Designing a minibinder against a thioredoxin-like fold protein

The target is a thioredoxin-like fold domain-containing protein from Gammaproteobacteria.

Target sequence: MAFITMVKKLGRDGQPCAKCRDVEARMRREGLFEQIDRVVVAQEGDLDSEGMRLAQIYQVERAPFFLVADSNGDVQIYTVYFKLLREVLRPAETKRSIPPGPLFNPSLVN

Starting binder: NRIRRIMKRLLRALFEAQAEIRWYAIKARRSGDEEGAERLERRLREVRRIFRSLLRRLKEYEERQQ

Backbone model:
């Protein structure tokens, strides 16, 4: 049972970074974006933007990232979308096959 | 559903409050204000408890709506 925050980085031009756009588009195509409870902006050049403050609090240097709060009050940090998908968004649909990842299948691209 | 929407808004506000309190507790501790940091950390635990309870209630509510 989780409360999911997505943090997106916006460049100085106000556009989301390329990875942020790709991940969000994928979530929308797969009908998974509705599981995101909150979207927060890390504005490049504005250290007081909420997303930049969250990145500092949780010591995250990548975007997009996800904060997953469970009912015990613990927050798990996800910087790799496939891990978020496997562990949070579709745990029951994560396949019978071994999950993709560098530890088990080094030929996969991150 | 209005009740579900209200609960989600409350959860959002409580998550924001936790992040704010944590931010200022970190700043207080780094500036040597240990008593201020401890006070904020106690407040954080109170808000987290409320967040936890509400999140649990929302999931129970959603299960009953199926």
């Amino acid at each position: 049972m989780a409360f999911i925050t997505m943090v997106k980085k916006l460049g100085r031009d106000g556009q989301p970074c390329a990875k942020c756009r790709d991940v969000e588009a994928r979530m929308r195509r797969e009908g998974l974006f509705e599981q995101i409870d909150r979207v927060v902006v890390a504005q490049e050049g504005d250290l007081d933007s909420e997303g930049m403050r969250l990145a500092q609090i949780y010591q995250v240097e990548r975007a997009p990232f996800f904060l997953v709060a469970d009912s015990n009050g613990d927050v798990q940090i996800y910087t790799v979308y496939f891990k978020l998908l496997r562990e949070v968004l579709r745990p029951a649909e994560t396949k019978r096959s071994i999950p993709p990842g560098p530890l088990f299948n080094p030929s996969l691209v991150n | 559903n209005r009740i579900r929407r209200i609960m989600k808004r409350l959860l959002r506000a409580l998550f924001e409050a936790q992040a704010e309190i944590r931010w200022y507790a970190i700043k207080a501790r780094r500036s040597g204000d240990e008593e201020g940091a401890e006070r904020l950390e106690r407040r954080l635990r109170e808000v987290r408890r409320i967040f936890r309870s509400l999140l649990r209630r929302l999931k129970e509510y959603e299960e009953r709506q199926q």

All the structures and changes in binding that follow come from prediction, not from measurement.

Round 1. We begin with E16R, in the binder's first helix, and it is predicted to boost binding. The starting design cannot be placed reliably on the target, but now R16 forms a salt bridge with target E50 and lies against target R38, despite their like charges. A glutamate here would presumably repel E50, whereas arginine can pair with it. This design becomes the template, the best so far, on which we make the next edit.

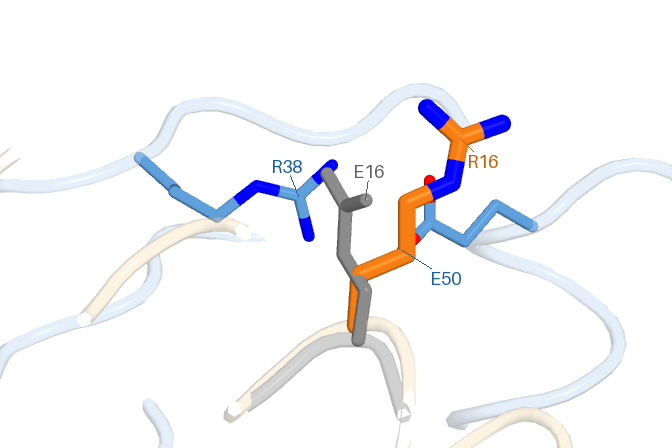
E16R beside target R38 and E50, with the old side chain in gray, the new one in orange and the target's residues in blue. Only one of the repeated predictions is pictured each time, with dashes for its possible hydrogen bonds; some don't hold up in repeat predictions, and the text doesn't count them.

Round 2. R22I, further along the same helix, is predicted to be tolerated, with no real gain. The arginine rests against target I57 and hydrogen-bonds to target Y58, while isoleucine keeps only I57. Elsewhere, binder L55 picks up target S71, but binder I26, R48 and R52 give up contacts. A nonpolar side chain beside I57 may roughly make up for these losses. The template stays as it is.

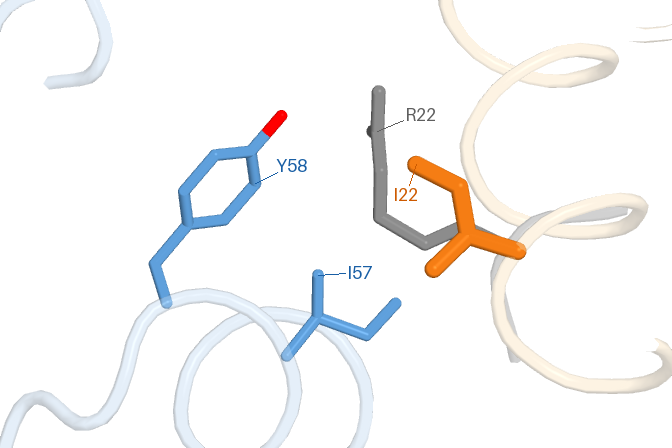
R22I with target I57 and Y58.

Round 3. At the same position, R22M is predicted to be advantageous. Methionine lies against both I57 and Y58 of the target, which suggests that a long, flexible, nonpolar chain covers this patch better than the shorter, branched isoleucine. The gain comes even though binder R16 loses its salt bridge to target E50, and binder R48 and R52 lose contacts with the target's G73 and N72. We carry M22 forward.

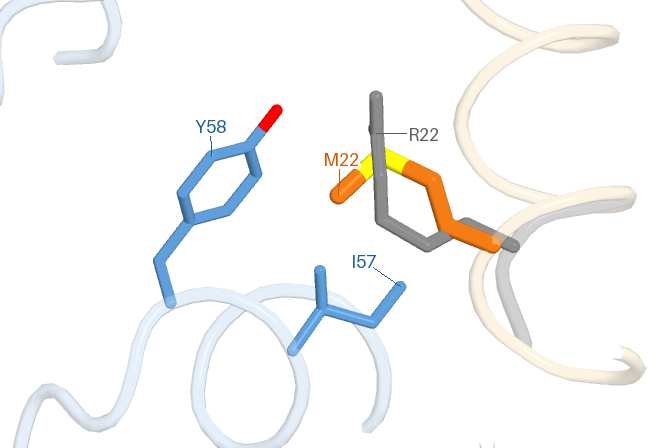
R22M with target I57 and Y58.

Round 4. A19L in the first helix and L55K in the second are together predicted to diminish binding sharply, leaving no reliable model of the complex. In the template, A19 just grazes target L54 and I57, and L55 sits against target M1, D70 and S71. Leucine may be too bulky at 19, or a charge may be unwelcome at 55, but we cannot separate the two. Neither is kept.

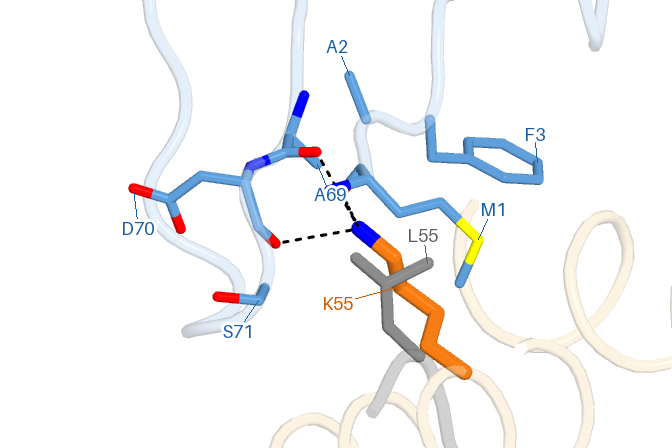
L55K with target M1, A2, F3, A69, D70 and S71.

Round 5. Pairing F15L with M22L, both in the first helix, is predicted to be severely damaging. The binder no longer settles into a dependable position. F15 had been resting on F3 and L67 in the target's strands, and M22 on target I57 and Y58. Both edits preserve nonpolar character, so shape probably matters in at least one of these places. We keep the template.

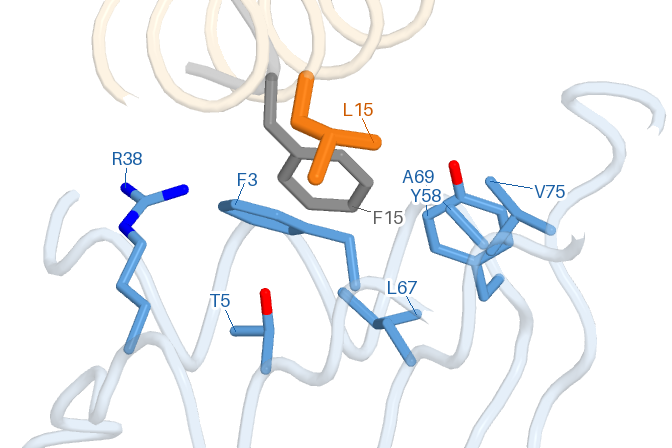
F15L with target residues including F3, L67 and V75.

Round 6. With W23Y, in the first helix, the edit is predicted to diminish binding. Tryptophan spreads across R53, Q56 and I57 on a target helix, whereas tyrosine reaches only R53. The smaller ring covers less of that helix in this model, which may account for the loss. W23 stays.

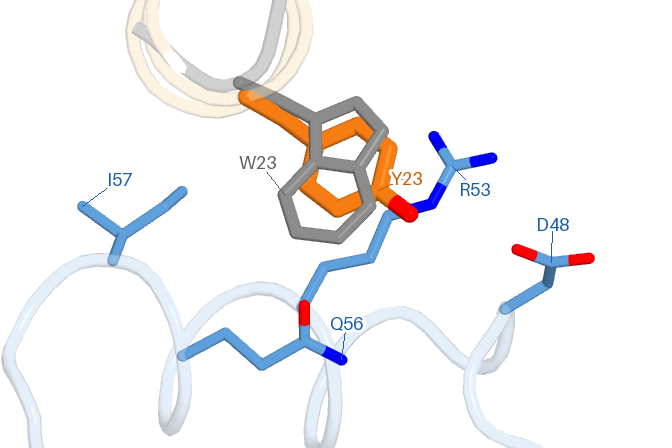
W23Y with target R53, Q56 and I57, and D48 nearby.

Round 7. L55H, in the second helix, is predicted to be tolerated. Like leucine, histidine touches target D70 and S71. It exchanges target M1 for A2 and F3 and adds a hydrogen bond to the backbone of D70. The new contacts bring no net benefit, perhaps because partly burying a polar ring costs about as much as it returns. The template keeps its leucine.

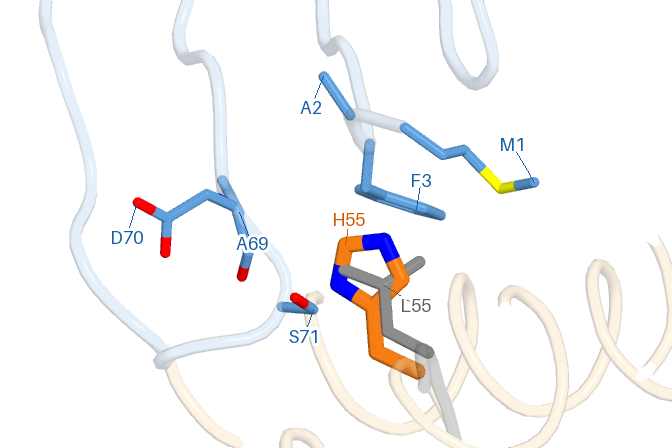
L55H with target M1, A2, F3, A69, D70 and S71.

Round 8. Back in the first helix, Y24F is predicted to leave binding about the same. Tyrosine only brushes target R53, and phenylalanine has no lasting contact with the target. The hydroxyl seems to contribute little in this template, and we do not take up the edit.

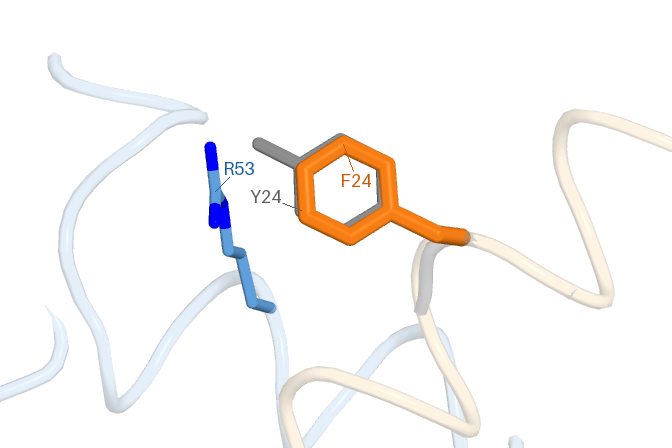
Y24F near target R53.

Round 9. K59E reverses a charge late in the second helix and is predicted to boost binding. Lysine simply leans on target M1. Glutamate keeps that contact and hydrogen-bonds to both the M1 backbone and target S71, so this corner may suit a hydrogen-bond acceptor. Nearby, binder E62 reaches M1, and binder R52 trades its packing against target N72 and G73 for a salt bridge with target D74, changes that may also help. E59 joins the template.

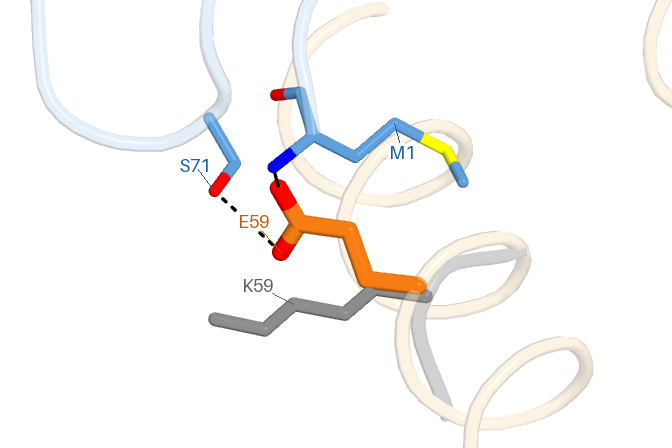
K59E with target M1 and S71.

Round 10. Next come F51Y and R52K, neighbors in the second helix, and the pair is predicted to be highly damaging. No trustworthy placement of the binder remains. In the template, F51 nestles against target F3 and A69, while R52 touches target S71, hydrogen-bonds to the G73 backbone and pairs with D74. An added hydroxyl could be hard to bury, and lysine may not reproduce arginine's hydrogen bonds. Either could be responsible, and both are dropped.

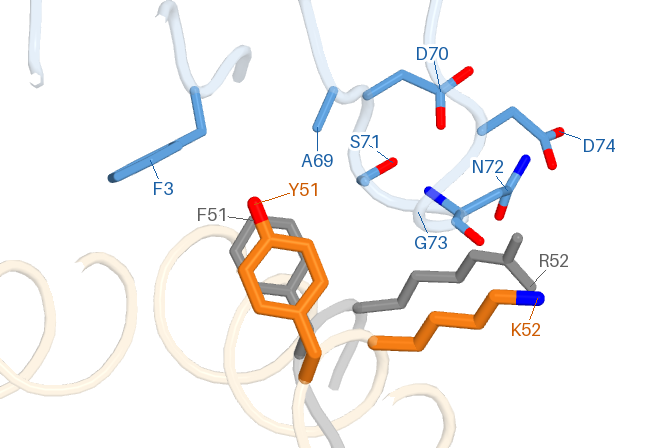
F51Y and R52K with target F3, A69 and the stretch from D70 to D74.

Round 11. Q18R and L55M, one in each helix, are together predicted to be advantageous. Where Q18 has no stable partner, the longer R18 hydrogen-bonds to the backbone of target G73. M55 keeps target M1 and S71 and exchanges D70 for A2 and F3. Binder F15 gains target V75, F51 gains G73, and R52 moves from S71 to N72. Meanwhile, R52 loses its salt bridge and E59 its bond to the M1 backbone. Closer packing may outweigh those losses, though we cannot credit either edit alone. Both enter the template.

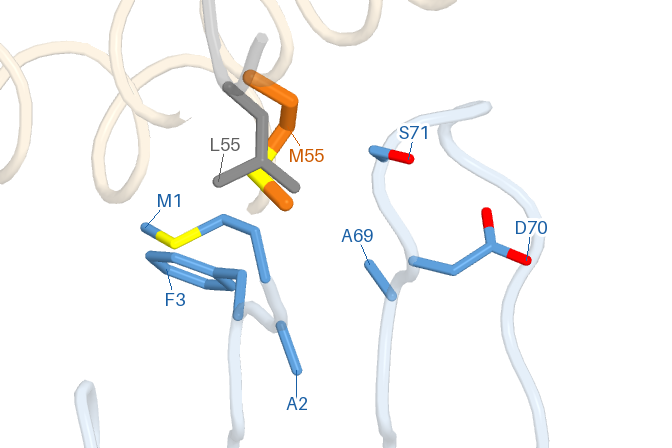
L55M with target M1, A2, F3, A69, D70 and S71.

Round 12. On its own, F15R is predicted to diminish binding drastically. Phenylalanine lies on a hydrophobic patch made by target F3, L67 and V75, and with arginine in its place the complex cannot be modelled with confidence. The likely reason is that we have removed an aromatic ring and pushed a charge against nonpolar side chains. F15 remains.

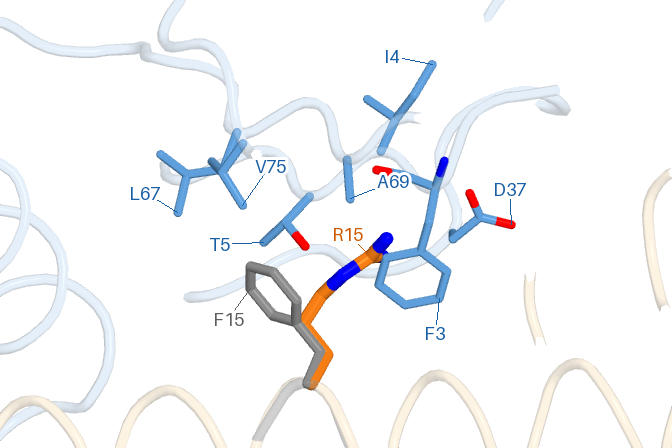
F15R, with the variant laid onto the earlier design's pose, among target residues including F3, L67 and V75.

Round 13. R18N is predicted to be damaging. Asparagine loses arginine's hydrogen bond to the backbone of target G73 and makes only glancing contact with target Y58. Binder F15 also slips away from target V75. This suggests that arginine's reach is useful at 18, although it does not tell us what L55M contributes. We retain R18.

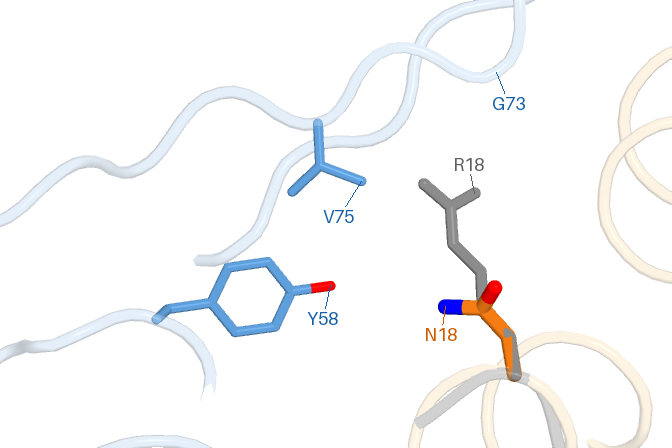
R18N with target Y58, G73 and V75.

Round 14. When W23L is combined with Y24W, the result is predicted to diminish binding. Leucine at 23 still meets target R53, Q56 and I57, and tryptophan at 24 loses tyrosine's faint contact with R53 without finding another. Binder I26 also lets go of target I57. Thinner coverage of the target helix is plausible, but the contacts do not single out either edit. The template is unchanged.

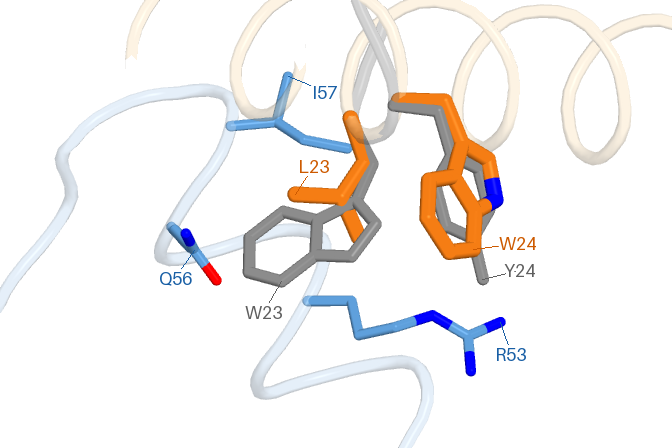
W23L and Y24W with target R53, Q56 and I57, the old binder laid onto the new pose.

Round 15. We return to W23Y, now on the current template, and this time it is predicted to be tolerated. Tyrosine gives up target Q56 but holds both R53 and I57, and binder Y24 gains a hydrogen bond to R53. In round 6, Y23 reached only R53, so the extra contacts may explain the difference. The same edit can fare differently as the rest of the binder changes. With no clear gain, W23 stays.

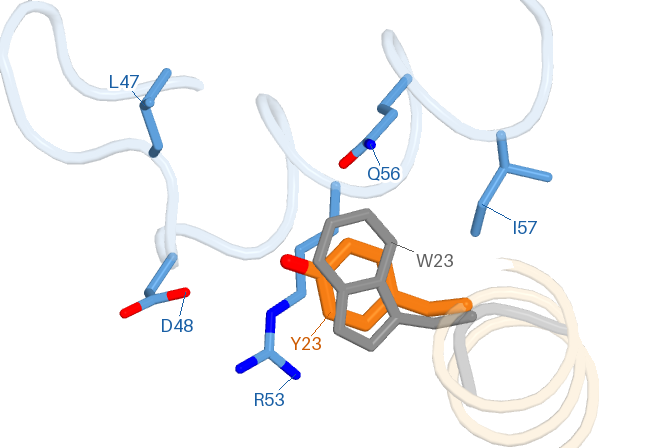
W23Y with target R53, Q56 and I57, and L47 and D48 nearby.

Round 16. R9A, early in the first helix, is predicted to be neutral for binding. Neither arginine nor alanine makes sustained contact with the target, and alanine suits a helix well, so there is probably little to lose or gain. The template keeps R9.

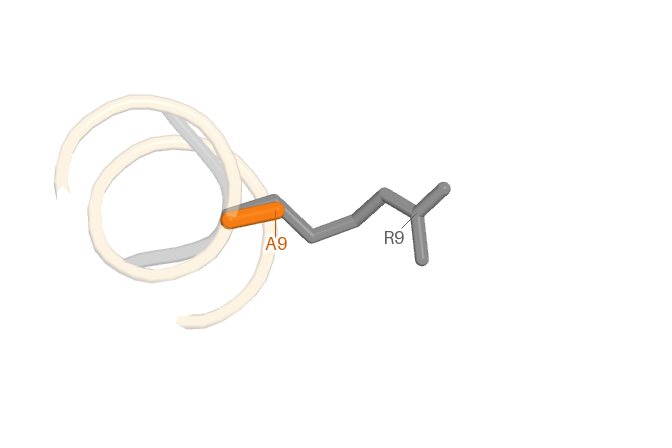
R9A, with no target residue close enough to be drawn.

Round 17. Toward the other end of that helix, K27L is predicted to be tolerated. Neither side chain engages the target steadily, so the added hydrophobic surface appears to have no partner. Binder M22 loses its contact with target Y58, without an evident overall cost. We leave K27 in place.

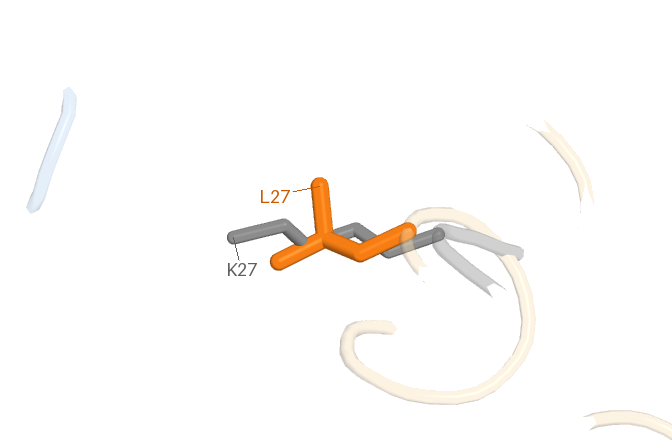
K27L, with no target residue near enough to be shown.

Round 18. I6G, near the start of the binder, is predicted to make little difference to binding. Position 6 has no regular contact with the target before or after. Glycine generally destabilizes helices, but no penalty shows up here. The edit is not carried forward.

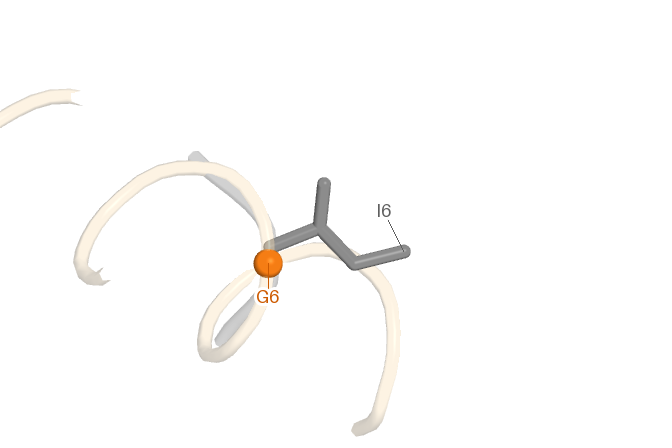
I6G, with no target residue within drawing range.

Round 19. F15H is predicted to be damaging. Histidine keeps target F3 and picks up T5, but it loses L67 and V75. A smaller, more polar ring seems to serve this hydrophobic patch less well than phenylalanine, though the cost is milder than with arginine. The template keeps F15.

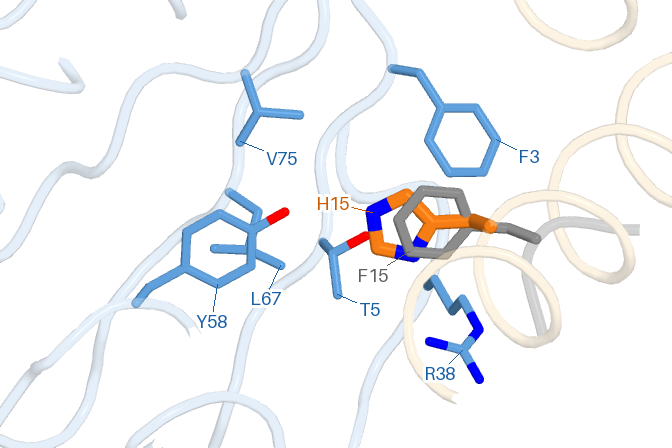
F15H with target residues including F3, T5, L67 and V75.

The best design overall is therefore the template from round 11, carrying E16R, Q18R, R22M, L55M and K59E. It is predicted to bind far better than the starting design, and its interface is modelled with confidence.

Final binder: NRIRRIMKRLLRALFRARAEIMWYAIKARRSGDEEGAERLERRLREVRRIFRSLMRRLEEYEERQQ

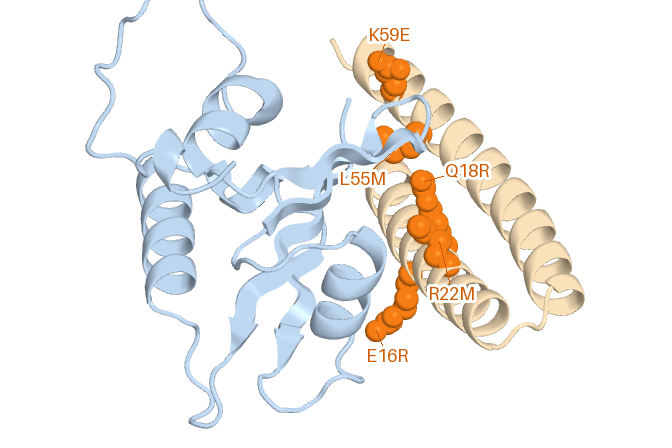
The whole final complex, with the target in pale blue, the binder in pale orange and the side chains that differ from the start as orange spheres.

So what does this target want from a binder? The predictions favor a hydrophobic center built around target F3. Binder F15 covers F3, L67 and V75, binder F51 covers F3, A69 and G73, and binder L11 and M55 also close in on F3. The case for phenylalanine is clearest at 15, where both single replacements are predicted to diminish binding. At 55, methionine comes with a gain shared with Q18R, and histidine does about as well as leucine.

On the target helix bearing R53, Q56, I57 and Y58, the predictions favor flexible methionine at binder position 22 and a large aromatic at 23, supported by I26. Tryptophan is the more dependable choice at 23, since tyrosine matches it in only one of two templates.

Around these patches, the models favor polar side chains that can reach a partner. Binder R16 pairs with target E50, a salt bridge that is present again in the final model, and binder R18 reaches the G73 backbone. Binder K8 and R12, never edited here, engage target D37. Glutamate is preferred to lysine at 59, where it joins binder L58 against target M1.

The predictions argue against glutamate at 16, a charged or polar side chain at 15, and asparagine at 18. They also warn against the pairs A19L with L55K, F15L with M22L, F51Y with R52K and, less strongly, W23L with Y24W, without saying which member is at fault. The edits tried at 6, 9 and 27, which make no steady contact with the target, offer no predicted gain.